# What Makes a Minibinder Better Against the Arginine Repressor

The target is the arginine repressor from Enterobacteriaceae, possibly one domain of it.

Target sequence: MKEYDDYSAKEQQQLAVCQRLISEKSYLSQEEIRRDLQNEGFEGISQSTVSRLLKLLGAIKIRNTKGQKIYSVNPQRRPSPDAGRSIAEMVVSG

Starting minibinder, the first template: SNTSRITIYQDIGDLLGYIYDLLDDIADALEEPTAAAQEEIERATREIARILEEIRRKLEELLQ

Structure prediction before any mutation:
């Protein structure tokens, strides 16, 4: 119980910065996120660490207005206004 | 040590998960072959190559 609830101070900082970055910018790949995390002071941060951070944040890929898949933090944020309505409308046609 | 090896296995697992996500993106893009889809495929392909390189490095760590 305590083991997986107890993120290290470094990991907590990485999570906070990663969350801020994907809230501020449109990232098309995890490598772009890794580079910005490295530039924020986490030198040598690995791709596997970034993958784990995004998993812990509950990050999802959503499409922007250009149709590009970008990373977003969504598990406790306001629901997308299009997701539920679109699905319901399609189900009614069946 | 066993702790270091467990961490490396977990890292590789996370990287493989990302590869599977990228392969799903490529499959989706192939169903709608637009210019944007072409860019997505190229980007995902480059990303897979970077991840495979990272996995190779993790495997080399296990051999030490």
């Amino acid at each position: 119980m305590k083991e997986y609830d107890d993120y290290s101070a470094k990991e907590q900082q990485q999570l906070a910065v990663c969350q801020r970055l994907i809230s501020e910018k449109s990232y098309l790949s995890q490598e772009e996120i890794r580079r910005d995390l490295q530039n924020e002071g986490f030198e040598g941060i690995s791709q596997s660490t970034v993958s784990r951070l995004l998993k812990l944040l509950g990050a999802i890929k959503i499409r922007n207005t250009k149709g590009q898949k970008i990373y977003s933090v969504n598990p406790q944020r306001r629901p997308s206004p299009d997701a539920g309505r679109s699905i319901a409308e399609m189900v009614v046609s069946g | 040590s066993n702790t270091s090896r467990i961490t490396i296995y977990q890292d590789i697992g996370d990287l493989l998960g990302y590869i599977y996500d990228l392969l799903d993106d490529i499959a989706d893009a192939l169903e709608e072959p637009t210019a944007a889809a072409q860019e997505e495929i190229e980007r995902a392909t480059r990303e897979i190559a970077r991840i495979l390189e990272e996995i190779r490095r993790k495997l080399e760590e296990l051999l030490q």

Every structure here, and every gain, loss or tie, is a computed estimate, not a measurement.

## Asparagine for Asp21, leucine for Glu47

What's the likely effect of asparagine in place of Asp21 together with leucine in place of Glu47? Likely a loss in binding, and a large one. In the template, Asp21 on the binder's first helix lightly touches the target's Lys61, while Glu47 on the second helix hydrogen-bonds to the backbone of the target's Gln30 and Glu31. The mutant settles into no reliable pose. Leucine cannot make Glu47's hydrogen bonds, which may contribute, but the two replacements are not separated. The template stays.

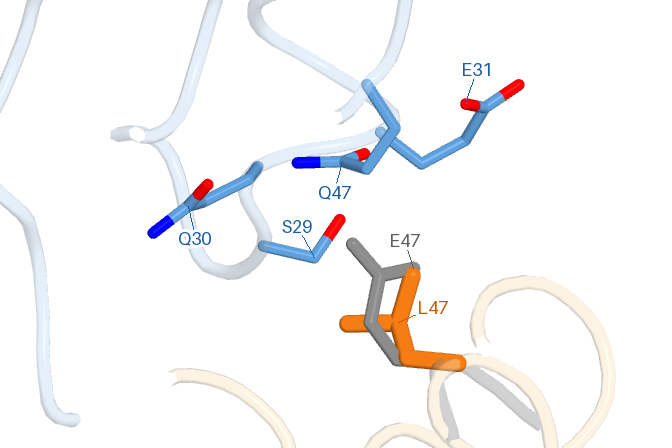
Leucine in place of Glu47, laid onto the template's pose: old side chain gray, new one orange, the target's Ser29, Gln30, Glu31 and Gln47 blue. Here and below, any dashes link polar atoms that lie close in one sampled model; the text goes by what most predictions agree on, which may be fewer bonds.

## Phenylalanine for Asp14, valine for Ala36

What do phenylalanine in place of Asp14 and valine in place of Ala36 do to the binder's affinity for the target? Together they are predicted to raise it. On the first helix, Asp14 forms a salt bridge with the target's Arg52; Phe14 gives that up and lies against Ser51, Arg52 and Lys55. On the second helix, Ala36 has no steady contact and Val36 only grazes Gly67. The broader contact of the larger Phe14 probably matters more than the lost charge pair, though Val36 came along with it. Both replacements are carried into the new template.

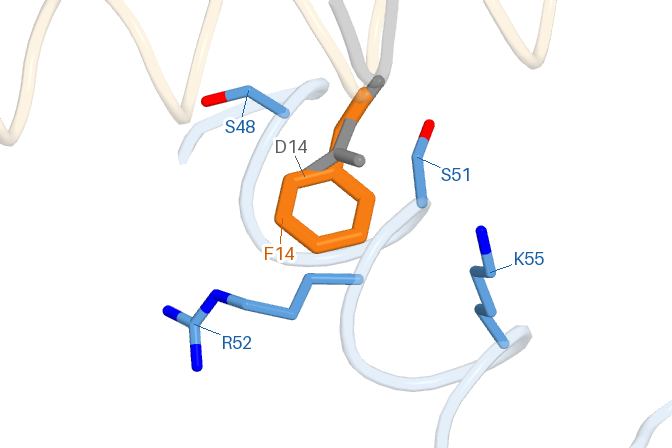
Phenylalanine in place of Asp14, near the target's Ser48, Ser51, Arg52 and Lys55.

## Methionine for Asp25, methionine for Arg50

What happens to binding of the target when the binder carries methionine in place of both Asp25 and Arg50? Binding probably deteriorates, and severely. Asp25, on the first helix, forms salt bridges with the target's Lys61 and Lys69 and also lies against Lys61. Arg50, on the second, makes only slight contact with Glu31. The mutant has no dependable predicted pose. Uncharged methionine cannot pair with two lysines, a plausible reason for the loss, although the double change leaves it unproven. The template is kept.

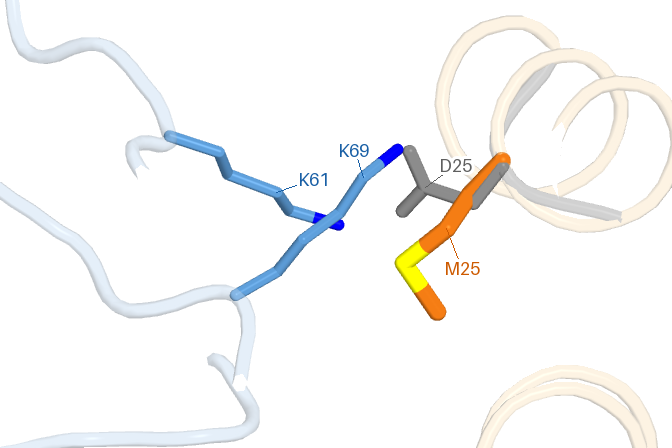
Methionine in place of Asp25, laid onto the template's pose, near the target's Lys61 and Lys69.

## Valine for Tyr18, glutamine for Glu47

Could you give me your best estimate of whether valine in place of Tyr18 plus glutamine in place of Glu47 strengthens, weakens or preserves binding to the target? Weakens it greatly, by this estimate. Tyr18, on the first helix, hydrogen-bonds to the backbone of the target's Gln30 and rests against Gln30 and Gln47. Glu47, on the second, hydrogen-bonds to the backbone of Glu31. No trustworthy pose emerges for the mutant. Valine is smaller and has no hydroxyl, so it probably cannot replace tyrosine's contacts; glutamine's share is unknown. The template does not change.

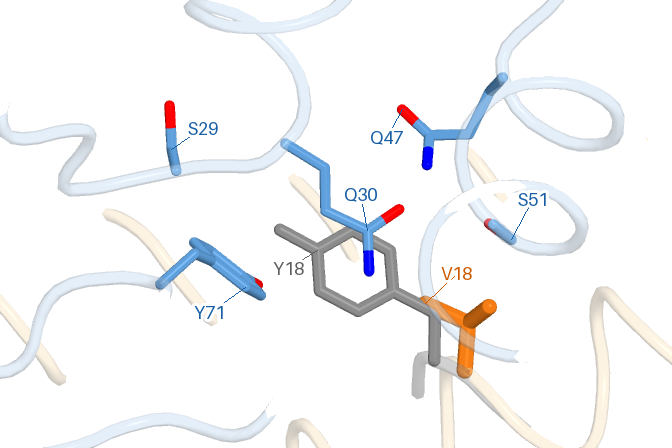
Valine in place of Tyr18, near the target's Ser29, Gln30, Gln47, Ser51 and Tyr71.

## Glutamic acid for Leu22, glutamine for Asp25

Would glutamic acid in place of Leu22, with glutamine in place of Asp25, strengthen how the binder grips the target? No, the predicted grip is far weaker. Both positions are on the first helix. Leu22 has no steady target contact, and neither does Glu22. Asp25 loses its salt bridges with the target's Lys61 and Lys69, leaving Gln25 with a faint touch on Lys61. The whole pose also shifts, costing Glu40 its salt bridge with Arg63 and Glu47 its hydrogen bond to the backbone of Glu31. Loss of charge at position 25 is a likely factor. The template remains.

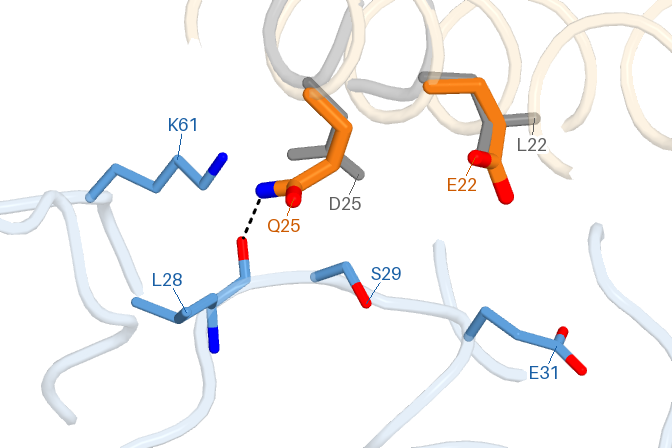
Glutamine in place of Asp25 and glutamic acid in place of Leu22, with the old binder laid onto the new pose, near the target's Leu28, Ser29, Glu31 and Lys61.

## Phenylalanine for Leu22, arginine for Glu47

Would phenylalanine in place of Leu22 and arginine in place of Glu47 help or hurt the interaction with the target? Hurt, and badly, the prediction says. Leu22 on the first helix makes no steady contact to begin with, whereas Glu47 on the second hydrogen-bonds to the backbone of the target's Glu31. The mutant's pose cannot be relied on. Arginine reverses the charge at position 47, which may be unwelcome, but the contacts cannot apportion blame. The template stands.

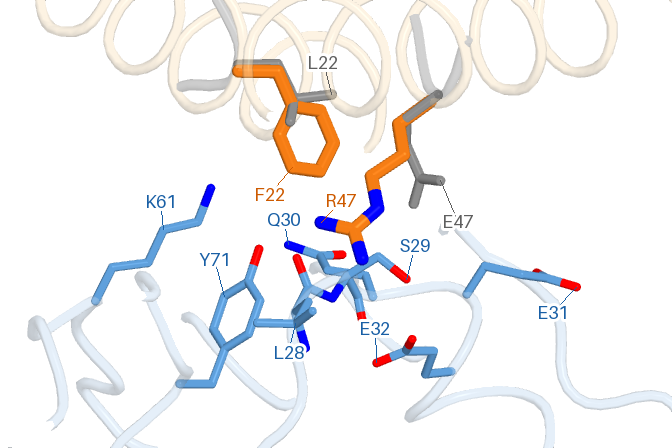
Arginine in place of Glu47 and phenylalanine in place of Leu22, laid onto the template's pose, near the target's Leu28 to Glu32, Lys61 and Tyr71.

## Histidine for Tyr18, tyrosine for Arg50

What's the likely effect of histidine in place of Tyr18 and tyrosine in place of Arg50? Likely a loss in binding. On the first helix, His18 still rests against the target's Gln30 but loses tyrosine's hydrogen bond to that residue's backbone and its contact with Gln47. On the second, Arg50's slight touch on Glu31 becomes Tyr50's equally slight touch on Glu31 and Gln47. Glu47 newly lies against Ser29. The smaller ring at position 18 probably covers less of the target. The template is unchanged.

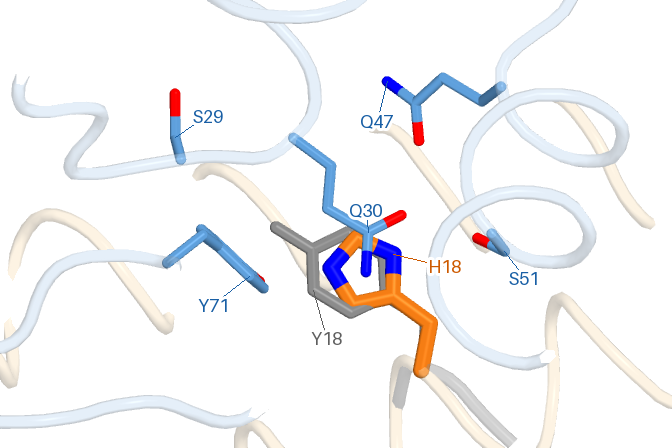
Histidine in place of Tyr18, near the target's Ser29, Gln30, Gln47, Ser51 and Tyr71.

## Tyrosine for Asp28, leucine for Glu47

What do tyrosine in place of Asp28 and leucine in place of Glu47 do to the binder's affinity for the target? They are predicted to lower it sharply. Asp28, near the end of the first helix, forms salt bridges with the target's Arg63 and Lys69; Glu47, on the second, hydrogen-bonds to the backbone of Glu31. With both replaced, the model finds no convincing pose. Each replacement removes a negative charge, a reasonable suspect, but neither is tested alone. The template holds.

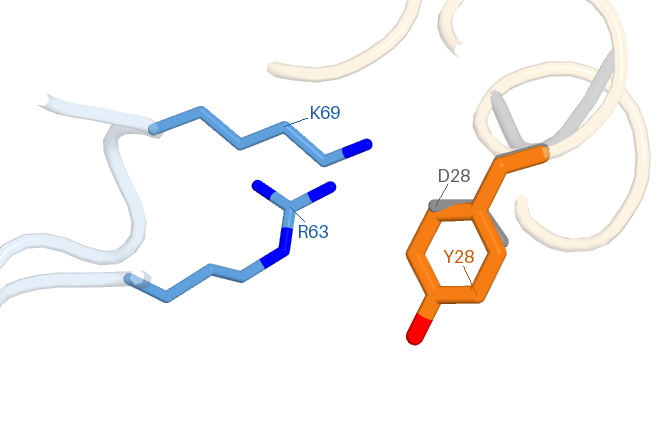
Tyrosine in place of Asp28, laid onto the template's pose, near the target's Arg63 and Lys69.

## Aspartic acid for Leu22, leucine for Lys58

What happens to binding of the target when the binder carries aspartic acid in place of Leu22 and leucine in place of Lys58? Binding probably deteriorates. Yet Asp22, on the first helix, gains a salt bridge with the target's Lys61, and Leu58, on the second, keeps Lys58's slight touch on Ser48. Asp11 also pairs with Arg52, while Arg43 reaches Ser29 and Glu54 reaches Gln47. Against that, Phe14 loses Ser51, and Tyr18 loses Gln47 and its hydrogen bond to the backbone of Gln30. Those losses may outweigh the new charge pairs. The template is retained.

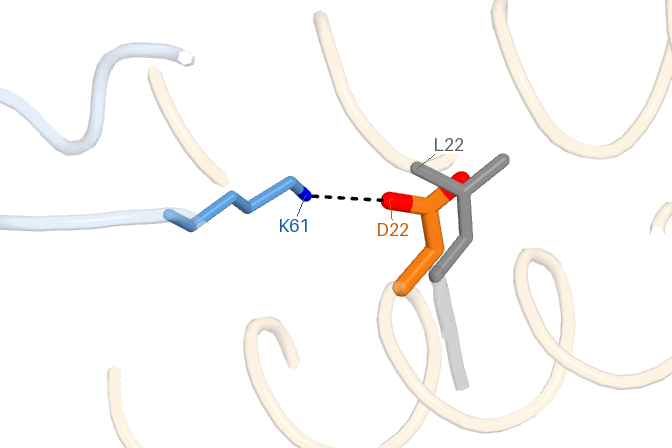
Aspartic acid in place of Leu22, near the target's Lys61.

## Glutamic acid for Asp21, valine for Ile51

Could you give me your best estimate of whether glutamic acid in place of Asp21 and valine in place of Ile51 strengthens, weakens or preserves binding to the target? Strengthens it greatly, by this estimate. Asp21, on the first helix, has no steady contact in the template. Glu21 forms a salt bridge with the target's Lys61, hydrogen-bonds to Tyr71 and lies against both. On the second helix, Ile51 has no steady contact and Val51 just brushes Gln47. Glu47 trades its hydrogen bond to the backbone of Glu31 for contact with Ser29. Glutamic acid's extra length probably lets the charge reach Lys61, though Val51's share is unresolved. Both replacements join the template.

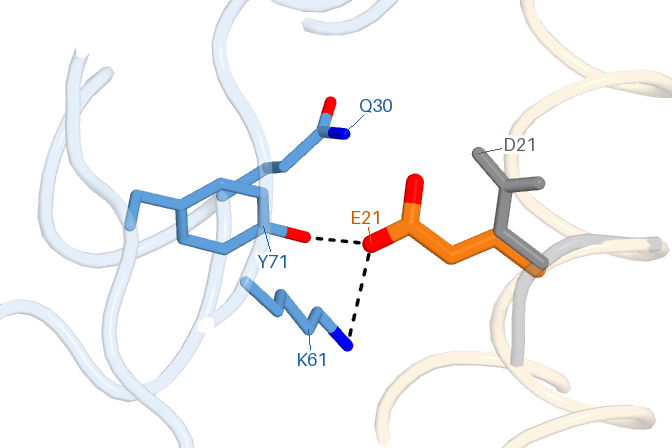
Glutamic acid in place of Asp21, near the target's Gln30, Lys61 and Tyr71.

## Asparagine for Leu15, glycine for Pro33

Would asparagine in place of Leu15 and glycine in place of Pro33 strengthen how the binder grips the target? No, predicted binding stays roughly where it was. Leu15, on the first helix, rests against the target's Gln47 and Ser48; Asn15 hydrogen-bonds to Gln47 instead. Position 33, in the loop, has no steady contact either way. Glu32 gains a salt bridge with Arg63, Val51 lies against Gln47 and Glu54 hydrogen-bonds to its backbone, while Glu21 loses its packing on Tyr71. A polar side chain can evidently suit polar Gln47 in this model. The template is not replaced.

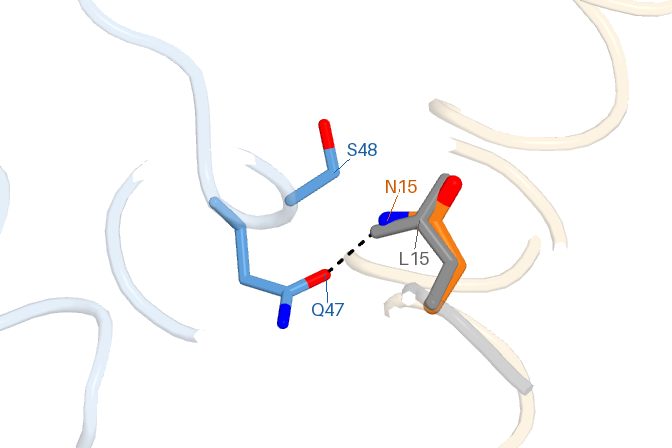
Asparagine in place of Leu15, near the target's Gln47 and Ser48.

## Alanine for Leu15, tyrosine for Asp28

Would alanine in place of Leu15 and tyrosine in place of Asp28 help or hurt the interaction with the target? Hurt, by a wide predicted margin. Both sit on the first helix. Ala15 keeps only a trace of leucine's contact, at the target's Ser48. Tyr28 lies against Arg63 but loses aspartic acid's salt bridge with Lys69. Glu54 gains a hydrogen bond to Ser48, evidently not enough. Alanine's small size and tyrosine's missing charge may both count. The template survives.

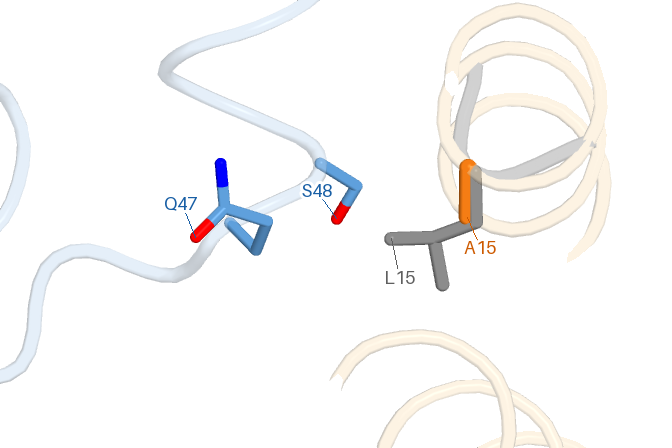
Alanine in place of Leu15, near the target's Gln47 and Ser48.

## Leucine for Glu21, methionine for Glu54

What's the likely effect of leucine in place of Glu21 and methionine in place of Glu54? Likely a large loss in binding. On the first helix, Glu21's salt bridge with the target's Lys61, hydrogen bond to Tyr71 and packing on both disappear; Leu21 has no steady contact. On the second, Met54 lies more firmly against Gln47 than Glu54 did. Val36 also reaches Gln68, Glu40 hydrogen-bonds to the backbone of Lys69, and Arg50 pairs with Glu31, while Glu47 leaves Ser29. Losing the charge at position 21 probably outweighs these gains. The template stays put.

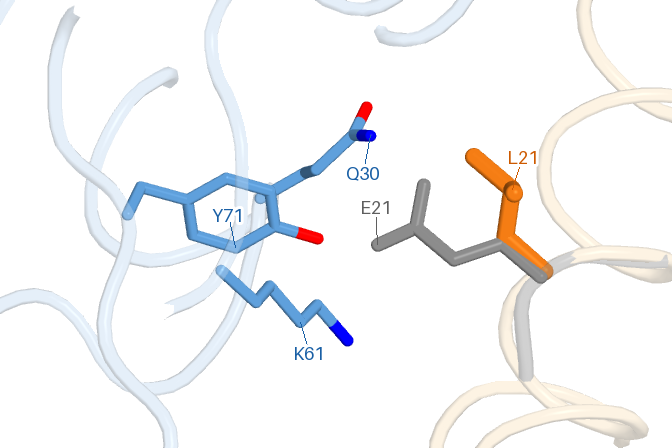
Leucine in place of Glu21, near the target's Gln30, Lys61 and Tyr71.

## Histidine for Leu15, tryptophan for Glu40

What do histidine in place of Leu15 and tryptophan in place of Glu40 do to the binder's affinity for the target? They are predicted to lower it severely. Leu15, on the first helix, rests against the target's Gln47 and Ser48; Glu40, on the second, forms a salt bridge with Arg63. The mutant yields no pose worth trusting. Tryptophan cannot supply the negative charge that pairs with Arg63, a possible cause, but histidine may be equally involved. The template is kept as it is.

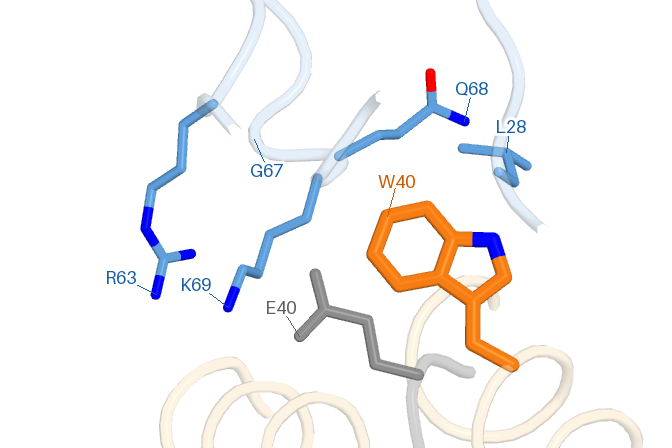
Tryptophan in place of Glu40, near the target's Leu28, Arg63, Gly67, Gln68 and Lys69.

## Serine for Phe14, tryptophan for Tyr18

What happens to binding of the target when the binder carries serine in place of Phe14 and tryptophan in place of Tyr18? Binding probably deteriorates, by a large amount. On the first helix, Phe14 lies against the target's Ser51, Arg52 and Lys55, and Tyr18 against Gln30 and Gln47, with a hydrogen bond to Gln30's backbone. The mutant lacks a credible pose. Small, polar serine probably cannot cover what phenylalanine does; whether tryptophan also harms is unclear. The template goes unaltered.

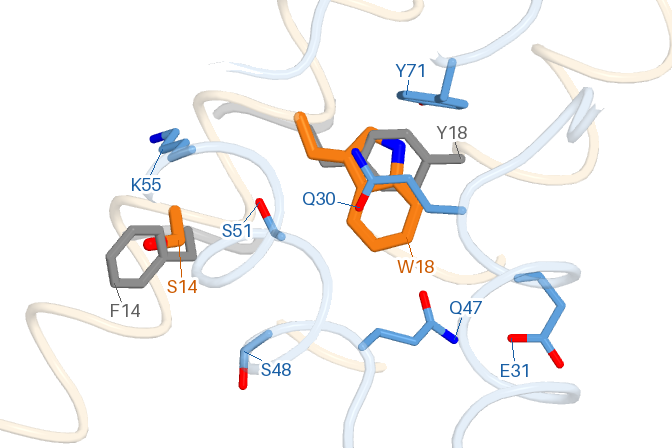
Tryptophan in place of Tyr18 and serine in place of Phe14, near the target's Gln30, Glu31, Gln47, Ser48, Ser51, Lys55 and Tyr71.

## Methionine for Glu21, asparagine for Asp25

Could you give me your best estimate of whether methionine in place of Glu21 and asparagine in place of Asp25 strengthens, weakens or preserves binding to the target? Weakens it greatly, by this estimate. These first-helix acids both form salt bridges with the target's Lys61; Asp25 also pairs with Lys69, and Glu21 hydrogen-bonds to Tyr71. No firm pose is predicted for the mutant. Removing two negative charges that face lysines is the likely problem, though their separate costs are unknown. The template persists.

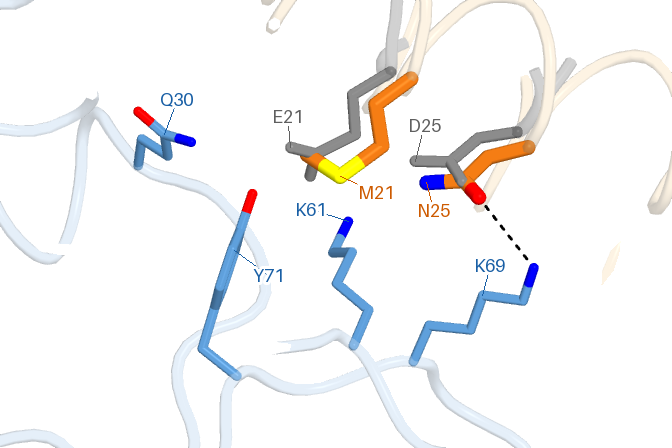
Methionine in place of Glu21 and asparagine in place of Asp25, near the target's Gln30, Lys61, Lys69 and Tyr71.

## Isoleucine for Glu21, tyrosine for Glu40

Would isoleucine in place of Glu21 and tyrosine in place of Glu40 strengthen how the binder grips the target? No, the predicted grip is much weaker. Glu21, on the first helix, pairs with the target's Lys61 and hydrogen-bonds to Tyr71; Glu40, on the second, pairs with Arg63. The mutant's pose is too uncertain to read. Both replacements give up a negative charge opposite a positive one, which probably hurts, in proportions this pair cannot reveal. The template continues.

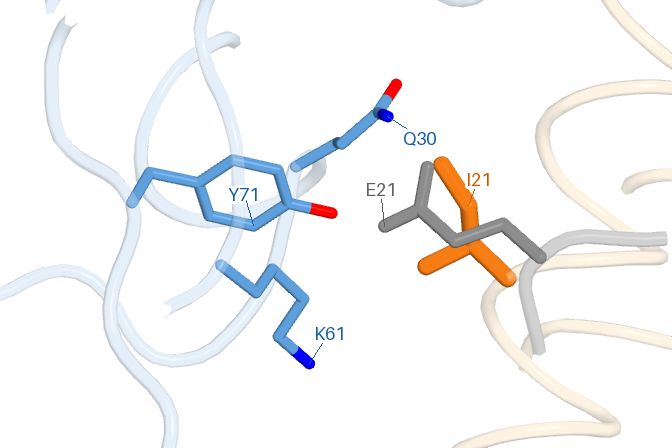
Isoleucine in place of Glu21, near the target's Gln30, Lys61 and Tyr71.

## Glutamic acid for Asp25, lysine for Arg43

Would glutamic acid in place of Asp25 and lysine in place of Arg43 help or hurt the interaction with the target? Hurt, and heavily, according to the model. On the first helix, Glu25 keeps the salt bridge with the target's Lys61 but only lies against Lys69, no longer pairing with it. On the second, Lys43 loses Arg43's contact with Leu28. Glu21 also stops packing on Lys61, and Glu47 leaves Ser29. Charge is conserved at both positions, so side-chain size or shape may matter here. The template remains in place.

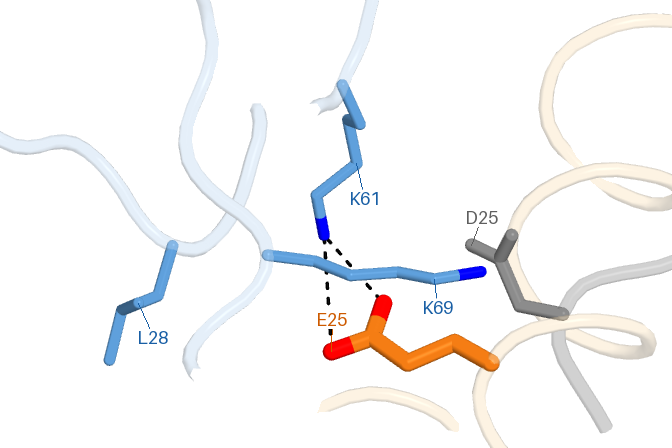
Glutamic acid in place of Asp25, near the target's Leu28, Lys61 and Lys69.

## Methionine for Phe14, phenylalanine for Tyr18

What's the likely effect of methionine in place of Phe14 and phenylalanine in place of Tyr18? Likely no real change. On the first helix, Met14 still lies against the target's Ser51 and Arg52 but leaves Lys55. Phe18 keeps tyrosine's packing on Gln30 and Gln47 without its hydrogen bond to Gln30's backbone. Glu47 now hydrogen-bonds to the backbone of Gln30 and Glu31, while Glu21 loses Lys61 and its hydrogen bond to Tyr71. These gains and losses may roughly cancel. The template is not displaced.

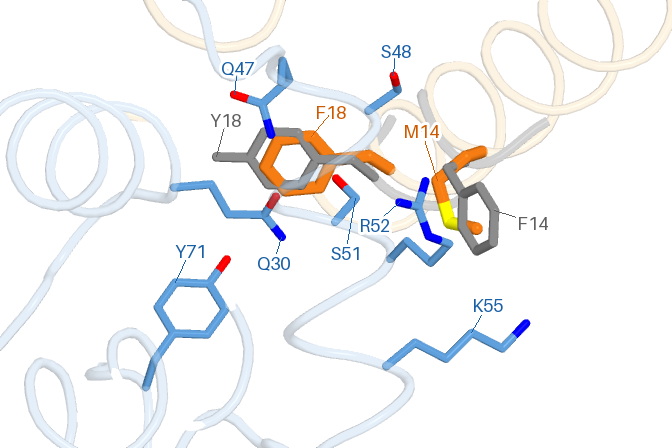
Phenylalanine in place of Tyr18 and methionine in place of Phe14, near the target's Gln30, Gln47, Ser48, Ser51, Arg52, Lys55 and Tyr71.

## The best design

The best design is the template carrying Phe14, Glu21, Val36 and Val51, predicted to bind far better than the starting one.

Final sequence: SNTSRITIYQDIGFLLGYIYELLDDIADALEEPTAVAQEEIERATREIARVLEEIRRKLEELLQ

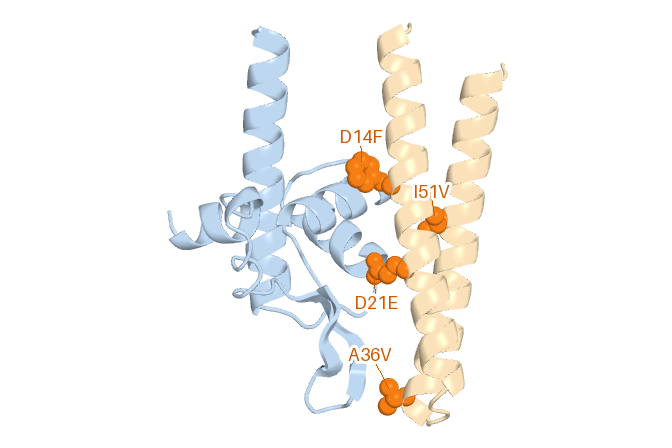
The whole final complex, target pale blue and binder pale orange, with the side chains that differ from the start as orange spheres.

## What this target wants from a binder

The predictions favor a first helix that does two jobs. Toward its start, positions 14, 15 and 18 cover the target's Gln30, Gln47, Ser48, Ser51, Arg52 and Lys55. Position 14 suits a sizeable nonpolar side chain, phenylalanine or perhaps methionine. Position 18 suits tyrosine or perhaps phenylalanine; valine, histidine and tryptophan all appear in weaker mutants. Position 15 accepts leucine or, seemingly, asparagine, while alanine and histidine appear in failures.

Farther along, acids face the target's Lys61, Arg63 and Lys69. Glutamic acid looks best at 21 and aspartic acid at 25, so length seems to matter as well as charge. Aspartic acid at 28 and, on the second helix, glutamic acid at 40 also look worth keeping. Avoid uncharged replacements at these four positions. Glu47 is best left alone too, since leucine, glutamine and arginine there all accompany large losses.

New contacts alone are a poor guide: Asp22 gains a salt bridge in a mutant that is predicted to be worse. And because every mutant carries two replacements, each of these preferences is a lead to test singly, not a settled rule.